# Mutating a nanobody against a YcfA-like protein

The nanobody covered a patch of β-strands on a YcfA-like protein, along with a neighbouring loop and the edge of a helix. This surface mixed hydrophobic side chains with exposed backbone and charges of both signs.

Target: MPKLPRLTAKEAEKLLFDADFILLRTQGSHRIYLKNEIRVVVPFHSGKIRHPKITKQVIKAIEETNQ

Starting nanobody: QVQLVESGGGLVQAGGSLRLSCAASGRTISEYFFGWFRQAPGKEREIVGAISEDGDYAYYADSVRGRVTISRDYAQNTVYLQMNSLKPEDTAVYYCAAIDGLMSFRINRWRNYDYWGQGTQVTVSS

The two are predicted to dock like this:
């Protein structure tokens, strides 16, 4: 399995915006992004995103919209 | 955790209206993103529409756009689907479904939703 990049929340947001996601809303420390029917949630804390599932979900969402 | 019960289905003439209710218990609806789905015999469940946790974002399938409205009543802990100008092709079992609002998912993919009601039959006669 290829190794996923380690991202900060800001880096994930930049990737989402580069892929034409919009910031739909903020709920607490979480930001919710949308493109078409794909909804992605990123927790905003300092440093690298702690849960690898979140990073995987961001990358997967971007890959699916580029196809 | 959250339990969902649909009601309000029935037999209606083409051109008529129905309001379906999805009563939630165990948790407040403000924690969930809700979808309404329907399933006709021999078909896969398909999205009808969806509404965000705060009610400010709604999604509607093209086949029903302009004819349905989803709303929330936080005091009654209930989500509604108002259907107008009903057509025979709207005949189906209608389901409400919920997913935690802090999850990433595809809005129109029924397999992404974690909590489901038992469904309510809507039959539209010509």

Residues are numbered sequentially along each chain, not by an antibody scheme. All structures and binding outcomes here were computed, and none was checked by experiment.

The binder's CDR3 ran along target residues E37 to V41, while CDR2 faced the target's L24, R25, L34, E37 and R39. Each variant was built on and compared with the template, the best design so far. Its mutations were carried forward only if it became the new template.

## CDR3 and the target's strands

Together, L102->N, S104->H and R106->K rendered the binder far less potent in the prediction. In the template, these CDR3 residues had touched the target's Q27 and H30, hydrogen-bonded to its V41 backbone, and formed a salt bridge with its E64, respectively. The variant could not be placed reliably, leaving the individual effects unknown.

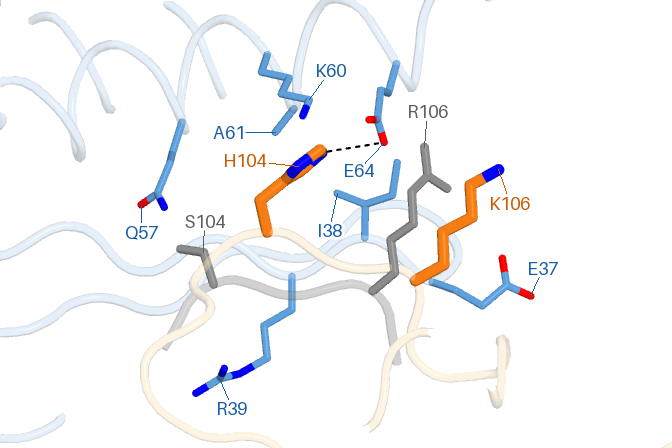
S104->H and R106->K near target I38, R39, Q57 and E64, with old side chains gray, new ones orange and target residues blue. Only one of the repeated predictions is pictured each time, with dashes for its possible hydrogen bonds; the text counts only contacts that most of the models share.

In terms of predicted binding, G101->K was neither a gain nor a loss. The backbone hydrogen bond to target R39 survived, and the lysine reached target Q27. Binder L102 lost its own Q27 contact while R106 picked up target E37, so gains and losses may have cancelled.

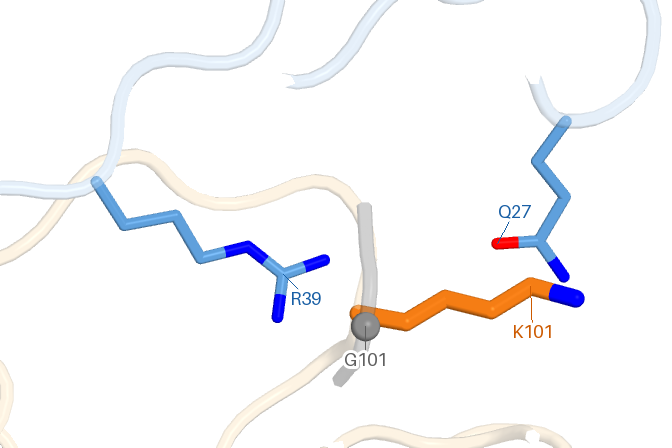
G101->K with target Q27 and R39.

## CDR1, CDR2 and the target's arginines

For F33->T, E53->K and Y57->E combined, the predicted call was sharply reduced binding, and no dependable arrangement emerged. Binder F33 had rested against target R39, E53 had bridged target R25 and R39, and Y57 had covered target L24 and L34. A lysine between arginines and a glutamate against leucines both looked unfavourable, though neither was tested alone.

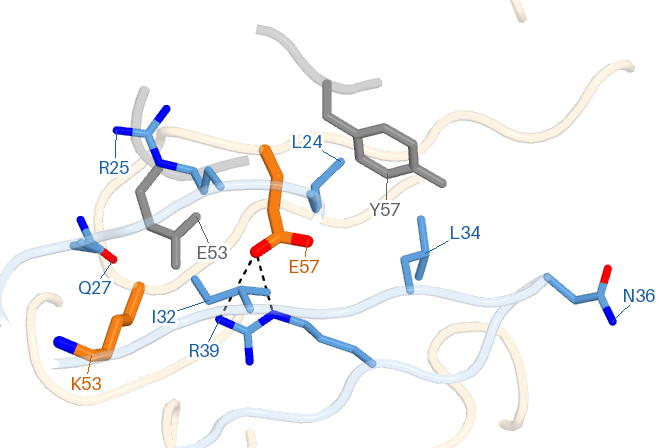
Y57->E and E53->K with target L24, R25, L34 and R39.

## Around the target's H30, V41 and L34

The complex bearing L102->F was predicted to be looser than the template's. Phenylalanine met the same target residues as leucine, Q27 and H30, so the contacts did not explain the loss.

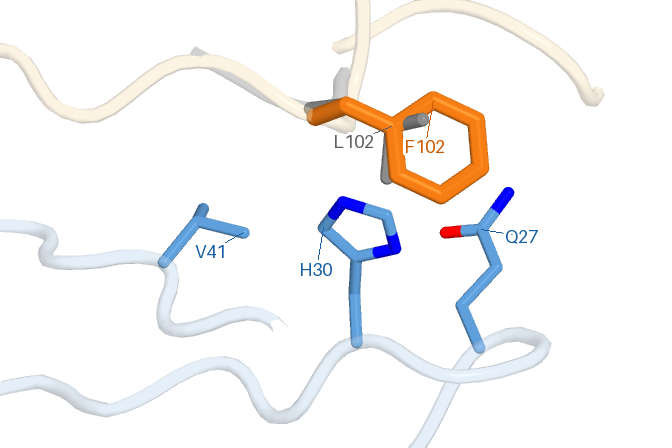
L102->F with target Q27, H30 and V41.

Y57->F with S104->T pushed predicted binding upward, and this variant became the template. Binder F57, lacking tyrosine's hydroxyl, stayed against target L34 but lost L24 in this model. T104 kept serine's contact with target V40 and hydrogen bond to the V41 backbone, and also reached target Q57. Threonine adds a methyl while retaining a hydroxyl, which plausibly suited this partly hydrophobic spot, but either mutation could have supplied the gain.

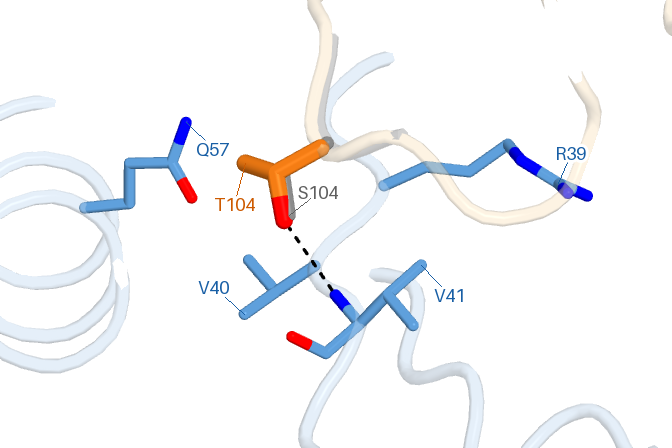
S104->T with target R39, V40, V41 and Q57.

E53->Q, L102->V and I107->Y left the binder far less potent by prediction, with its position uncertain. Glutamine removed the charge that had paired with target R25 and R39, and valine shortened the side chain facing target Q27 and H30. Tyrosine added bulk where binder I107 had lain against target E37, bonded backbone to backbone. Any of these could have contributed.

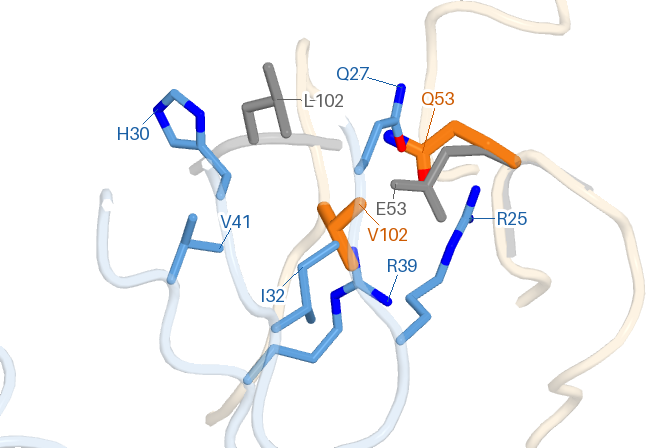
L102->V and E53->Q near target R25, Q27, H30 and R39, with the variant laid onto the earlier design's pose.

On the template carrying F57 and T104, L102->F was a large step backward in predicted binding. The ring again touched target Q27 and H30, as leucine had, and the contacts offered no clear cause.

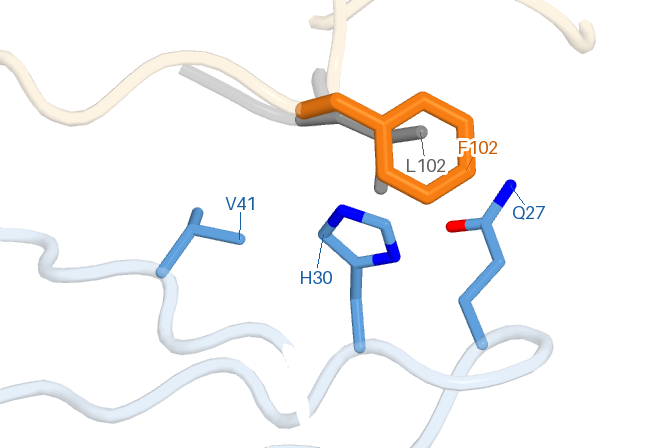
L102->F beside target Q27, H30 and V41.

## The target's E37 and its surroundings

The prediction for N108->D was reduced binding. This CDR3 residue still touched target E37, but now set a negative charge beside another. Because asparagine and aspartate are nearly identical in shape, repulsion was the likely cause.

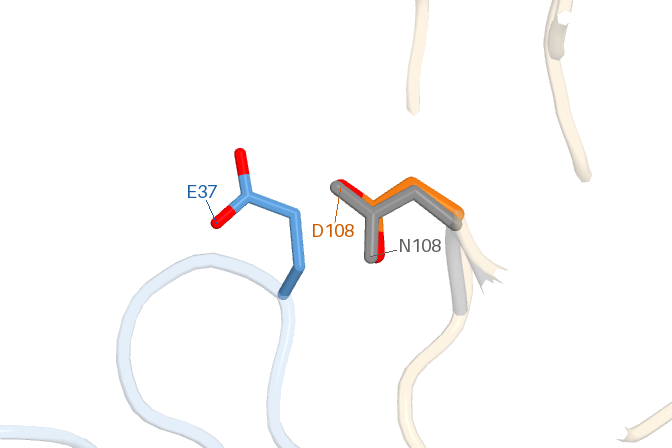
N108->D with target E37.

With L102->F and N108->D together, the complex was expected to be far looser, and modelling settled on no trustworthy placement. The template's contacts at these positions, with target Q27, H30 and E37, could not be followed. Each mutation had already been unfavourable alone, and pairing them brought no rescue.

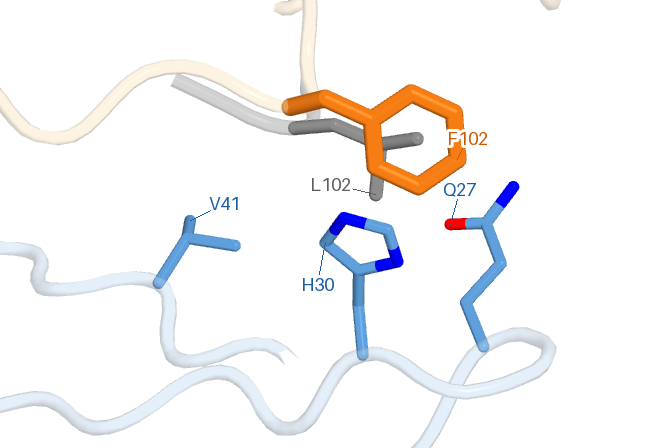
L102->F near target Q27, H30 and V41.

F33->Y, R106->G and R109->Y pushed predicted binding steeply downward and left the docking unresolved. Binder F33 had touched target R39, while R109 had no steady partner. Glycine removed the side chain that had lain against target I38 and paired with E64, a plausible but unisolated cause.

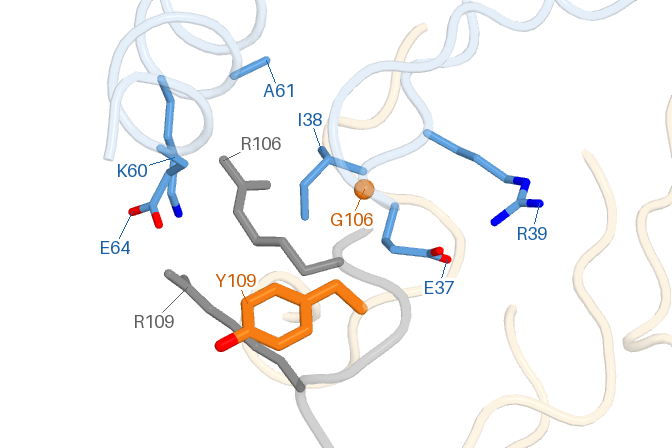
R106->G and R109->Y near target E37, I38, R39 and E64.

## CDR3 from the target's Q27 to E64

F105->G made the binder less potent in the calculation. The backbone hydrogen bond with target R39 persisted, but the ring's contact with that arginine vanished. Binder M103 gained a backbone hydrogen bond to R39, while L102 lost target Q27. The ring probably both covered the arginine and steadied the loop, which flexible glycine could not do.

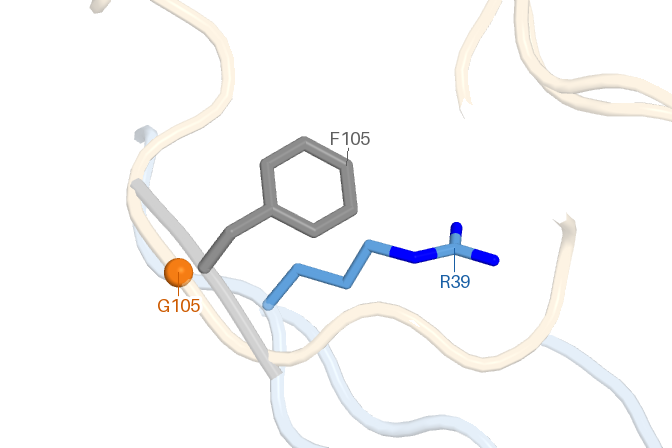
F105->G with target R39.

For predicted binding, R106->Y was a major setback. Tyrosine still touched target I38, but the salt bridge to target E64 disappeared and the binder sat differently. This suggested that arginine's charge helped fix the binder's orientation.

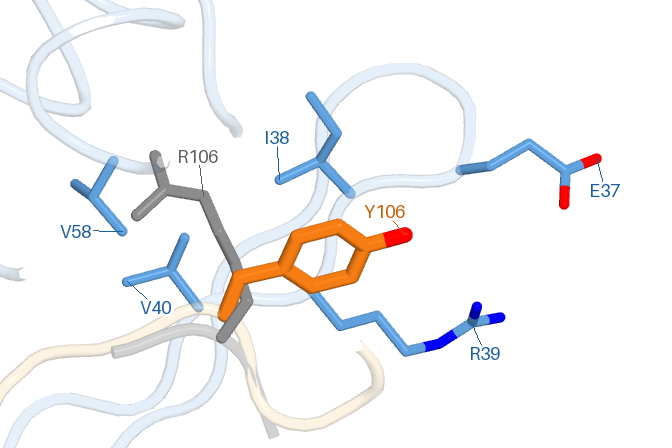
R106->Y near target E37, I38, R39 and V40, with the old binder laid onto the new pose.

The computed verdict on L102->P was greatly reduced binding, with no credible placement on the target. Leucine had reached target Q27 and H30. Proline is shorter and restricts the backbone, so it may have distorted CDR3 as well as giving up those contacts.

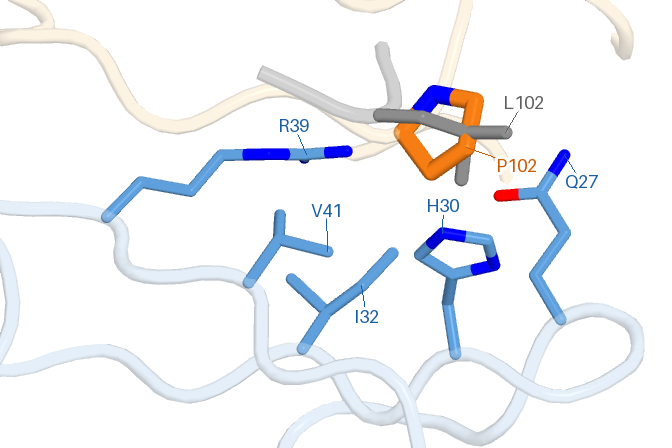
L102->P near target Q27, H30, R39 and V41.

The complex bearing F33->W and R106->A was likely far looser, according to the model. The binder shifted, with W33 meeting target H30 and V41 instead of R39. A106 only grazed target I38, R39 and V40, and the E64 salt bridge was gone. This fitted a need for arginine at 106, although the bulkier tryptophan could also have contributed.

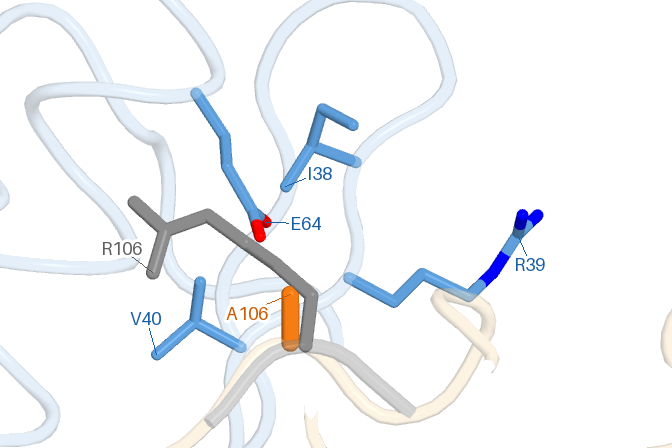
R106->A near target I38, R39, V40 and E64, with the old binder laid onto the new pose.

G101->K, now made alongside F57 and T104, pushed predicted binding upward and gave the new template. Lysine again kept the backbone hydrogen bond to target R39 and added contact with target Q27. This time binder L102 did not lose Q27, which may explain why a previously neutral mutation helped.

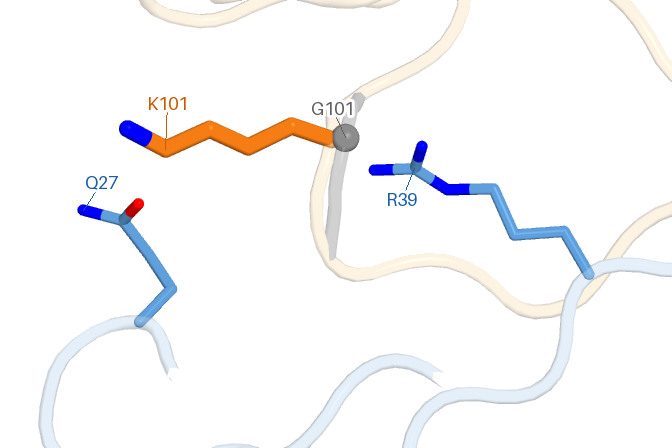
G101->K beside target Q27 and R39.

## CDR2 and CDR3 around the target's R25 and R39

D54->A, G55->A and L102->F rendered the binder more potent in the prediction, and all three entered the template. A54 gave up aspartate's salt bridge and only brushed target R25, but binder D56 took over the pairing and E53 settled against that arginine. A55 made no steady contact. F102 reached target V41 as well as Q27 and H30.

Phenylalanine had been unfavourable here in earlier variants. The presence of K101 or the altered CDR2 may have let it fit differently, or the alanines may have carried the gain. No variant separated these possibilities.

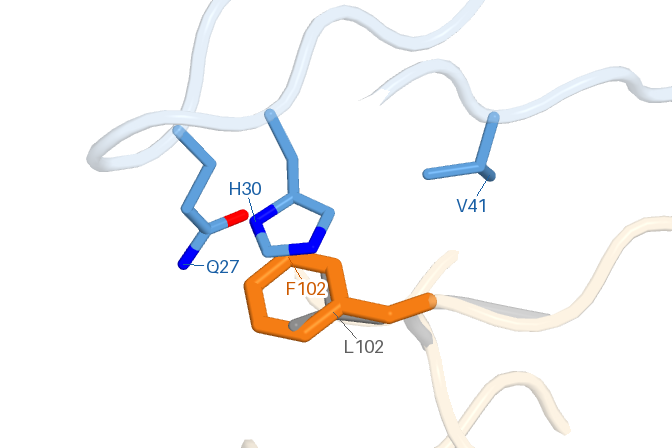
L102->F with target residues Q27, H30 and V41.

E53->I with F57->M was a long step backward in predicted binding, and the complex could not be modelled with confidence. Isoleucine could not replace glutamate's salt bridges to target R25 and R39. Methionine substituted a flexible chain for the ring, which in this template touched both target L24 and L34. Their separate costs remained unknown.

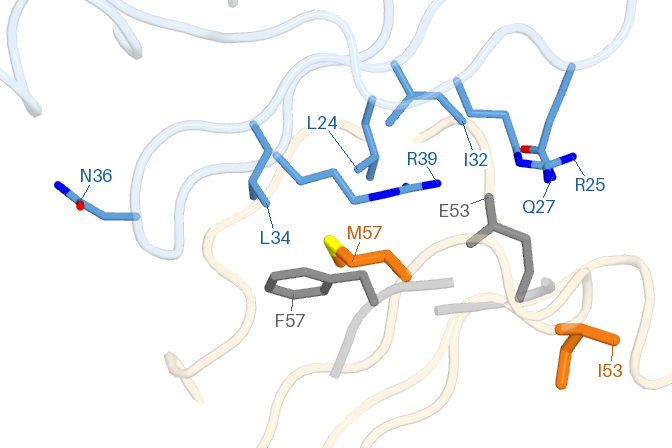
F57->M and E53->I near target L24, R25, L34 and R39.

For F57->T with F105->M, the forecast was much weaker binding. T57 touched target L24 but lost L34. M105 kept the backbone hydrogen bond with target R39 but lost the ring's contact. Binder I107 now touched R39, while E53 no longer lay against target R25, though it kept the salt bridge. Losing either aromatic ring, or both, probably accounted for the decline.

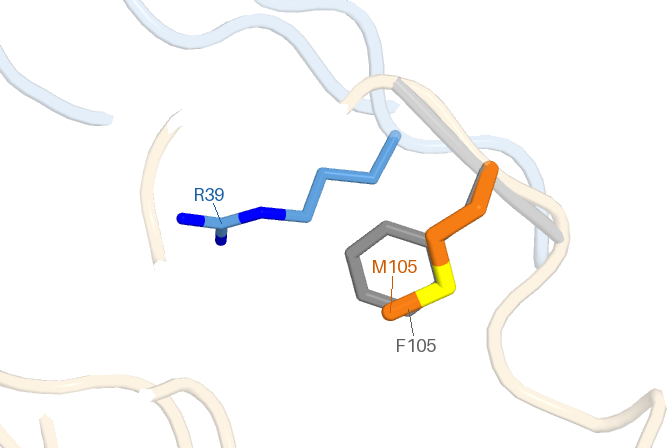
F105->M with target R39.

## The whole interface

The best design carried D54->A, G55->A, Y57->F, G101->K, L102->F and S104->T. It was predicted to bind far better than the starting nanobody, with a confidently modelled interface.

Final nanobody: QVQLVESGGGLVQAGGSLRLSCAASGRTISEYFFGWFRQAPGKEREIVGAISEAADFAYYADSVRGRVTISRDYAQNTVYLQMNSLKPEDTAVYYCAAIDKFMTFRINRWRNYDYWGQGTQVTVSS

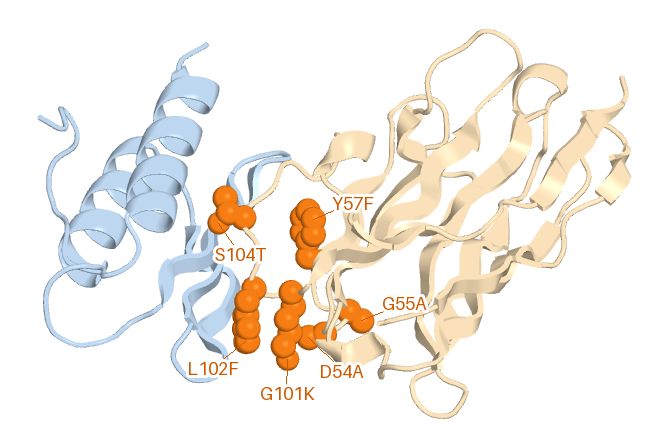
The final complex, with the target pale blue, the binder pale orange and side chains that differ from the start as orange spheres.

The predictions favored a CDR3 that hydrogen-bonded to the target's E37, R39 and V41 through binder positions 101, 104, 105 and 107. On that scaffold, the clearest preferences were arginine at 106 for target E64, phenylalanine at 105 against target R39, and a neutral residue at 108 beside target E37. Lysine at 101 and phenylalanine at 102, near target Q27 and H30, were favored only in certain backgrounds.

Evidence from combined mutations also favored threonine at binder position 104, phenylalanine at 33 against target R39, and an aromatic ring at 57 over the target's leucines. The target's R25 and R39 appeared to want acidic partners, with E53 serving both and D56 serving R25.

The predictions argued against proline at 102, glycine at 105, aspartate at 108, and giving up the charge at 106 or, less certainly, at 53.